# A nanobody against a GFA family protein

A tryptophan in a loop near the end of the target chain is the most distinctive residue of this site, which also holds other aromatic side chains and a cluster of arginines and lysines. The target is a GFA family protein from Algiphilus sp., and the binder is a 121-residue nanobody. Every structure and binding outcome here comes from prediction, and none has been measured.

Target sequence: MLKGSCLCGSVRYRYEGSAETLSMCHCRRCQKAQGSAFVAVVPMATEAFTLLSGAQALGRFESSPGKFRVFCRECGSPLWSEREDRPKVKRVRAGTIDDPIAPAIVFHAFVVEKADWLPLSDGLPQYHEWPESH

Starting binder: QWQLVESGGGLVQAGGSLRLSCTASGFDISNFGMGWYRQTAGNEREWVAWIMLDGSTNYADSVKGRFTISRDNAKNTVYLQMNSLKPEDTAVYYCAALEIDRDGYFGLLYWGQGTPVTVSS

Numbering runs sequentially along each chain, not by an antibody scheme. Mutations are always in the binder, and each variant is compared with the template, the best design so far.

## The CDR2 and CDR3 loops

What follows from S to K at position 56 with A to S at position 96?

Prediction: Computed affinity is about level, so the starting design remains the template. K56 hydrogen-bonds to the backbone of target Q126 and rests on Y127, which serine only grazed, while position 96 loses a faint touch on target I105. Binder E99 and D103 lose their salt bridges, perhaps offsetting the new contacts.

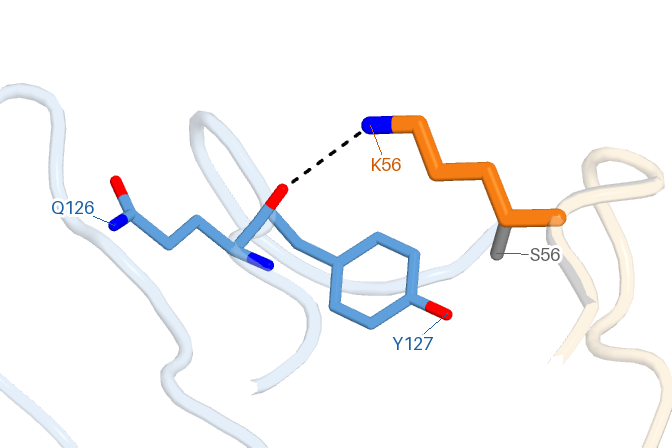
S to K at position 56 near target Q126 and Y127, with the old binder laid onto the new pose (old side chain gray, new one orange, target residues blue). Here and below, any dashes link polar atoms that lie close in one sampled model; the text goes by what most predictions agree on, which may be fewer bonds.

How does the binder fare with D to I at position 103, Y to R at position 105 and L to N at position 108?

Prediction: This is a predicted loss, and the template stays. In the template, D103 pairs with target K67, Y105 lies against target R91, and L108 covers target A45 and V89. The variant cannot be placed reliably, so an unwelcome positive charge and lost nonpolar packing are only possible causes.

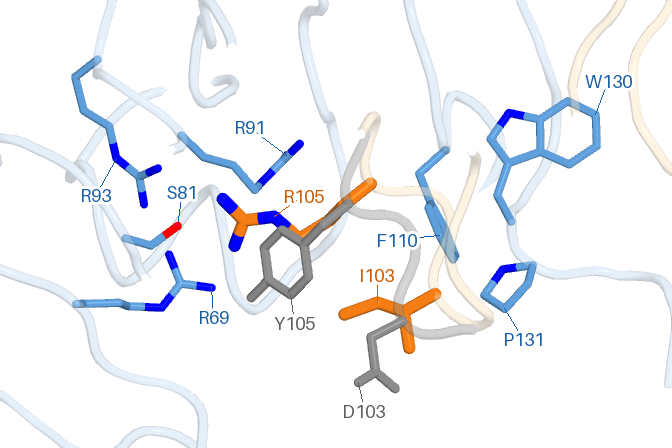
Y to R at position 105 and D to I at position 103, overlaid on the template's pose, with target R69, R91, R93 and W130.

What about W to I at position 50, I to F at position 100 and D to I at position 103?

Prediction: Modelled affinity falls, and the variant is set aside. The mutations replace a tryptophan that touches target I105 and hydrogen-bonds to Y127, an isoleucine against target W130, and the partner of target K67. With no dependable model of the new complex, the cause stays open.

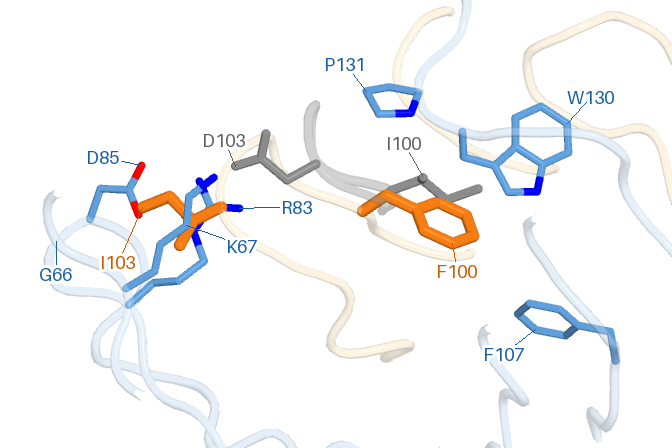
D to I at position 103 and I to F at position 100, overlaid on the template's pose, with target K67, R83, F107 and W130.

What is the effect of D to T at position 54 and D to L at position 103?

Prediction: The pair is computed to be neutral and is not kept. Position 54 makes no lasting contact either way. L103 gives up the salt bridge to target K67 and only brushes W130, suggesting that this template can spare the bridge.

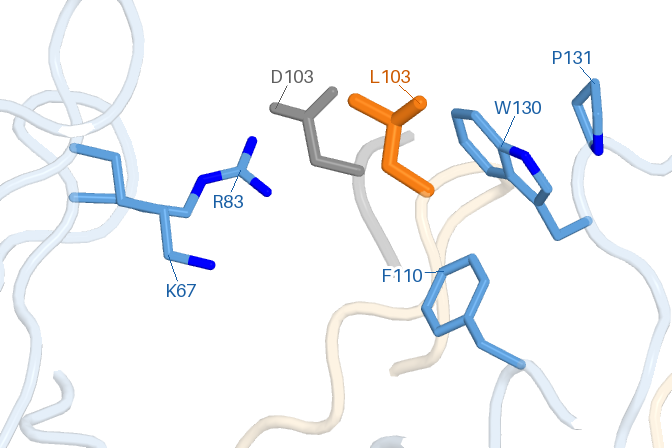
D to L at position 103, with target K67, R83 and W130.

Where do R to Y at position 102 and Y to R at position 105 lead?

Prediction: The variant is inferior by the score and is dropped. Binder R102 had only skimmed target S133, whereas Y105 lay against target R91. No trustworthy pose emerges, but both variants with arginine at position 105 lose ground, which would fit repulsion from the target's basic cluster.

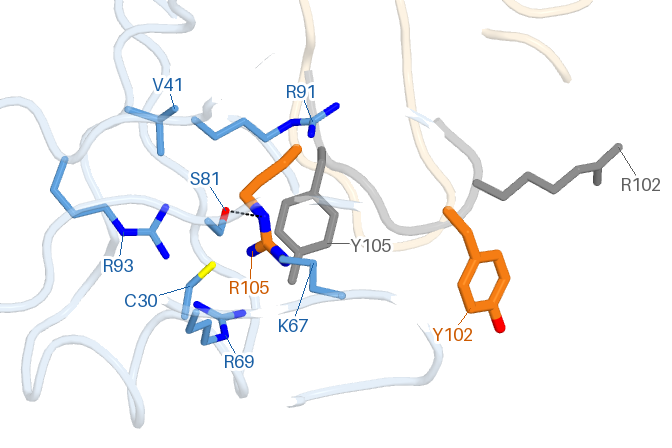
Y to R at position 105 and R to Y at position 102, with target K67, R69, R91 and R93.

How do D to N at position 103 and L to I at position 109 compare with the template?

Prediction: Expected affinity hardly moves, and the template is unchanged. N103 lacks the salt bridge to target K67, again at no evident net cost. I109 keeps leucine's contact with target I105 and also reaches E20.

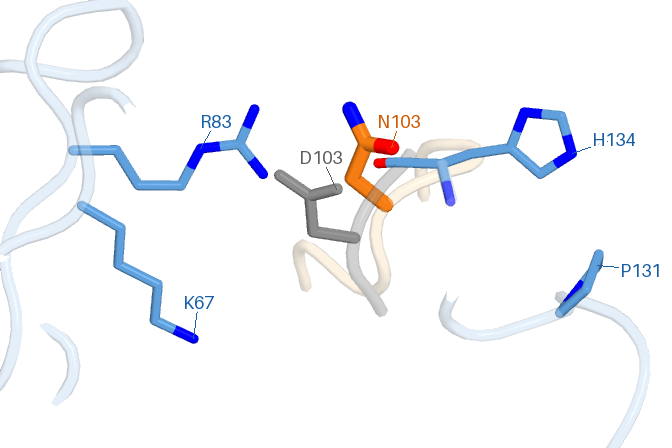
D to N at position 103, with target K67, R83 and P131.

## The target's basic cluster and P125 loop

What happens with N to W at position 58 and D to N at position 101?

Prediction: Computed affinity rises, and this variant becomes the template. W58 settles against target P125, which asparagine barely reached. N101 surrenders the salt bridge to target R83, and binder D103 loses its own to target K67. Aromatic rings pack well on proline, making W58 the likelier source of the gain, though neither mutation is tested alone.

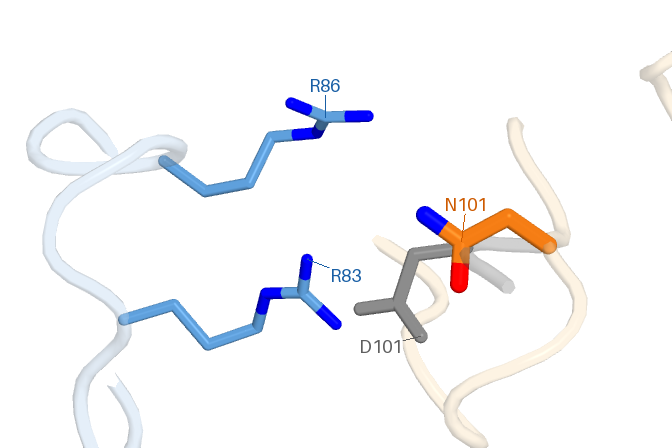
D to N at position 101, with target R83 and R86.

What comes of N to D at position 101 with R to D at position 102?

Prediction: A large predicted loss results, and neither mutation is kept. In the template, N101 lightly touches target R83, R86 and W130, and R102 leans on target E132. Aspartate might be repelled by E132 in this loop arrangement, but without a reliable pose the contacts cannot explain so large a drop.

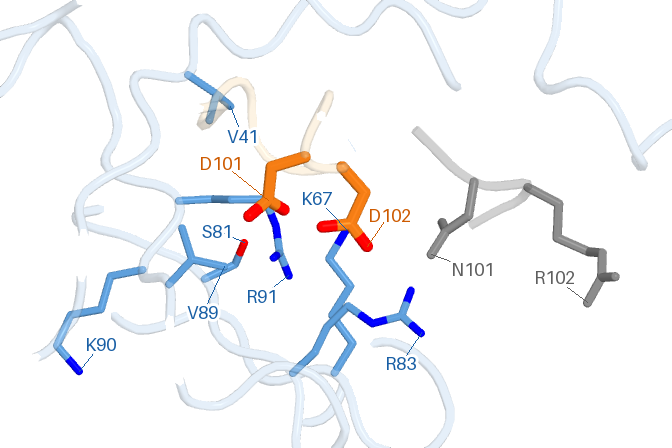
R to D at position 102 and N to D at position 101, overlaid on the template's pose, with target K67, R83 and R91.

And N to D at position 101 alongside Y to E at position 105 and F to P at position 106?

Prediction: The set is computed to be favorable and is carried forward. D101 forms salt bridges with target R83 and R91. E105 exchanges tyrosine's packing on target R86 and V89 for bridges to K67 and R91. P106 keeps target S23 but trades phenylalanine's contacts with F107 and W130 for P43. The backbone at binder positions 105 and 106 also hydrogen-bonds to target R91, so charge matching and loop shape may both contribute.

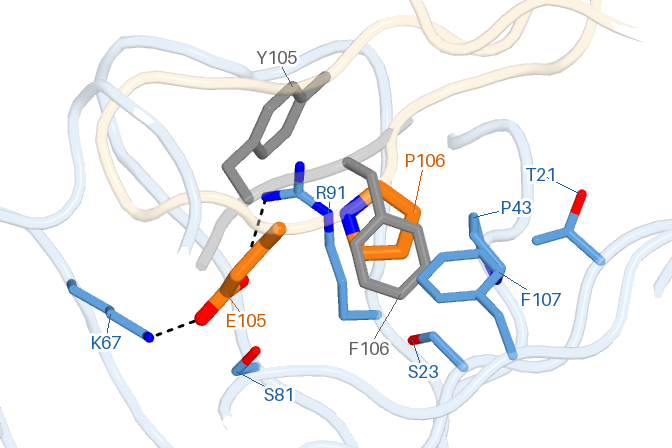
F to P at position 106 and Y to E at position 105, with target S23, P43, K67 and R91.

How does the design respond to W to L at position 50 and S to F at position 56?

Prediction: Modelled affinity falls sharply, so the template stands. Position 50 shifts from target I105 to P125, and F56 only grazes target Q126 and H128, where serine made no lasting contact. Binder L53 leaves target W130, and D103 loses its bridge to target K67. A largely exposed phenylalanine may be costly, but its effect cannot be separated from the leucine's.

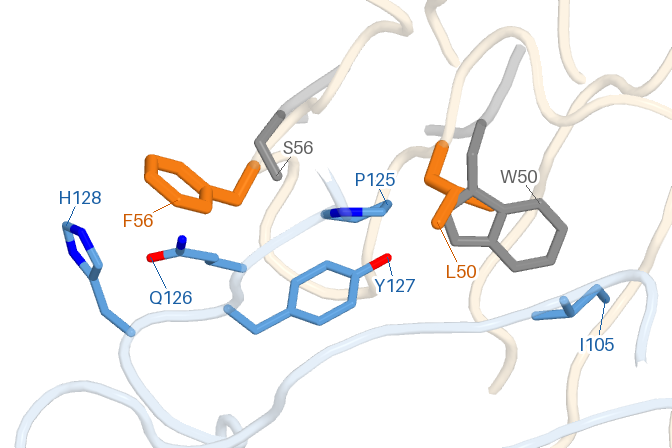
W to L at position 50 and S to F at position 56, with target I105, P125, Q126 and H128.

What results from W to N at position 58, E to Y at position 105 and L to I at position 109?

Prediction: The combination is computed to be unfavorable and is discarded. N58 touches only P125 of the target stretch from L124 to Q126 that tryptophan covered. Y105 packs against target C25 and R91 and hydrogen-bonds to K67, but cannot form glutamate's salt bridges. Position 109 keeps its partners, which points to the other two mutations.

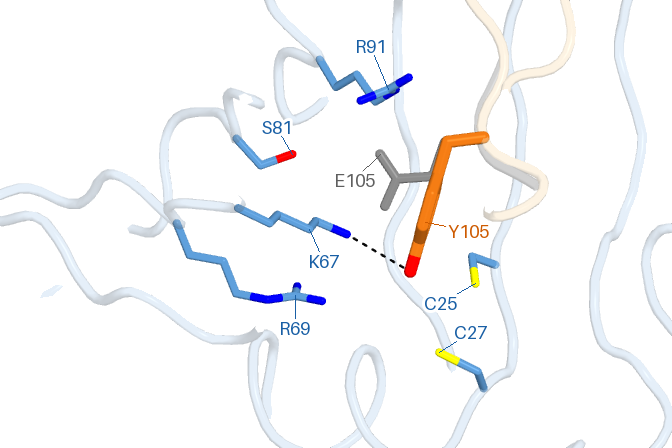
E to Y at position 105, with target C25, K67 and R91.

What of E to Y at position 99, D to I at position 101 and D to Q at position 103?

Prediction: By the score this variant is far inferior, and the template holds. The original acids bridged to the target: E99 to R86, D101 to R83 and R91, and D103 to K67 and R83. No convincing complex is found, plausibly because so much complementary charge disappears at once.

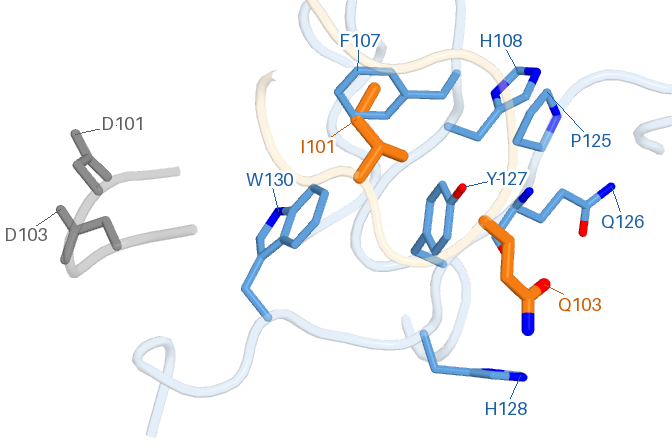
D to Q at position 103 and D to I at position 101, overlaid on the template's pose, with target F107, Y127 and W130.

## The CDR3 tip and its flanks

How do W to I at position 50, R to D at position 102 and L to T at position 109 turn out?

Prediction: They bring a predicted gain and enter the template. D102 bridges to target R83, which arginine merely brushed, and lies against W130. T109 keeps target I105 and trades contact with E20 for a hydrogen bond to T21, while position 50 moves from target I105 to P125. I50 and D102 each appeared in a losing variant, so their value may depend on the surrounding sequence.

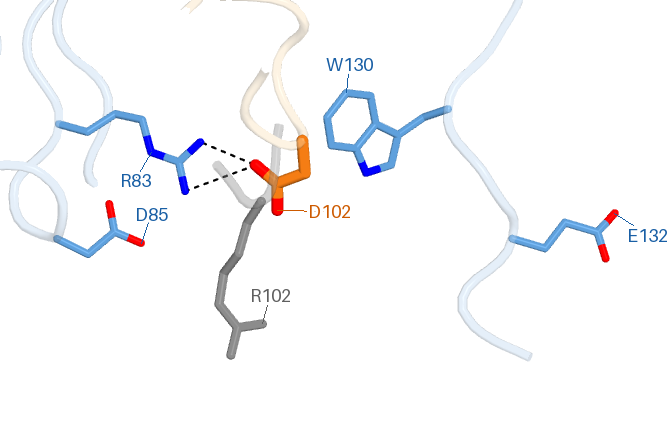
R to D at position 102, with target R83, W130 and E132.

What do D to T at position 102 and G to N at position 104 do?

Prediction: Expected affinity falls steeply, and both are rejected. T102 loses the bridge to target R83 and the packing on W130. N104 meets target F110 and W130 where glycine made only light contacts, yet binder I100 comes away from target F107 and Y127. Lost charge could be responsible, as could a turn that needs glycine's flexibility.

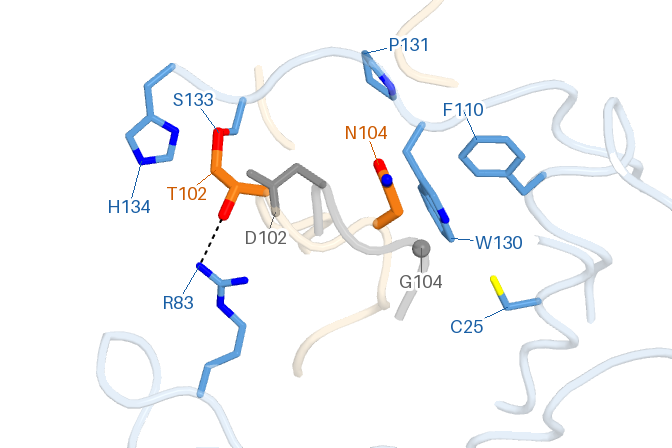
G to N at position 104 and D to T at position 102, with target R83, F110 and W130.

How does a variant with W to S at position 58 and P to L at position 106 rank?

Prediction: It is computed to be strongly unfavorable and is not adopted. Serine scarcely reaches target P125, where tryptophan spanned L124 to Q126. L106 adds target T21 and F107 but loses V41, and binder D101 parts from target R86. The missing aromatic surface and a less rigid CDR3 are both plausible causes.

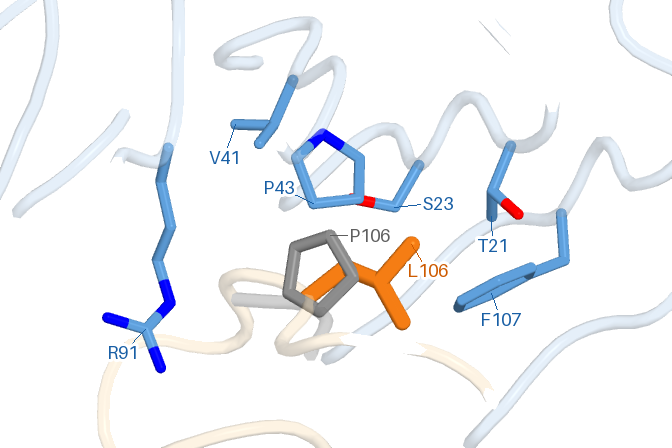
P to L at position 106, with target T21, S23, V41, P43 and F107.

What follows from L to P at position 53 and G to L at position 107?

Prediction: The variant is superior by the score and becomes the template. P53 stays on target Y127 while releasing P131. L107 lies against target R86, whereas glycine only grazed P43. Binder D101 regains its bridge to target R83, and P106 its backbone hydrogen bond to target R91, suggesting a better seated CDR3, though neither mutation is isolated.

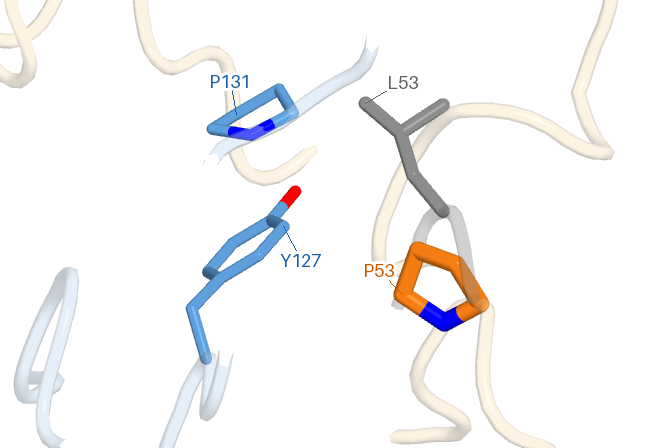
L to P at position 53, with target Y127 and P131.

## The whole interface

That variant is the best overall, with predicted affinity far above the start. Its retained mutations give I50, P53, W58, D102, E105, P106, L107 and T109.

Final binder: QWQLVESGGGLVQAGGSLRLSCTASGFDISNFGMGWYRQTAGNEREWVAIIMPDGSTWYADSVKGRFTISRDNAKNTVYLQMNSLKPEDTAVYYCAALEIDDDGEPLLTYWGQGTPVTVSS

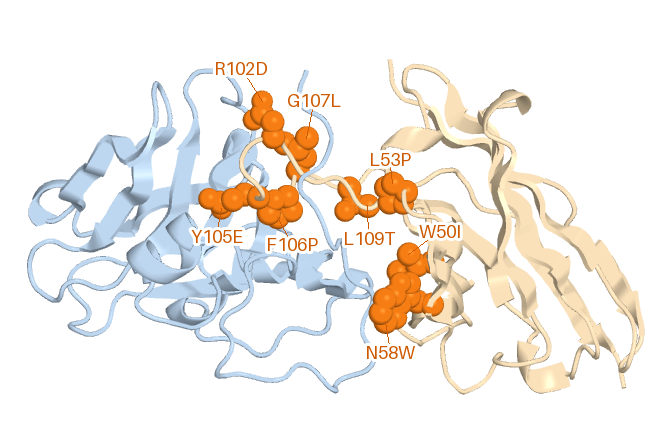
The final complex, with the target pale blue, the binder pale orange and side chains that differ from the start as orange spheres.

The predictions favor an acidic CDR3, with binder D101, D102, D103 and E105 facing the target's K67, R83, R86, R91 and R93. Beside these acids, the favored design keeps glycine at position 104 and has proline at position 106, its ring against target S23, V41 and P43.

Around the charges, the predictions favor nonpolar cover. Binder W58 spans target G123 to Q126, joined at P125 by binder W47, I50 and M52. Binder P53 and I100 meet target Y127, binder Y37, L98 and W111 surround target I105, and binder L107 and L108 rest on target R86 and V89 respectively. A small hydroxyl side chain at binder position 109 can hydrogen-bond to target T21.

The predictions argue against arginine at binder position 105, small polar residues at position 58, and removing several CDR3 acids together. Because every variant carries more than one mutation, these preferences are best supported in the combinations modelled.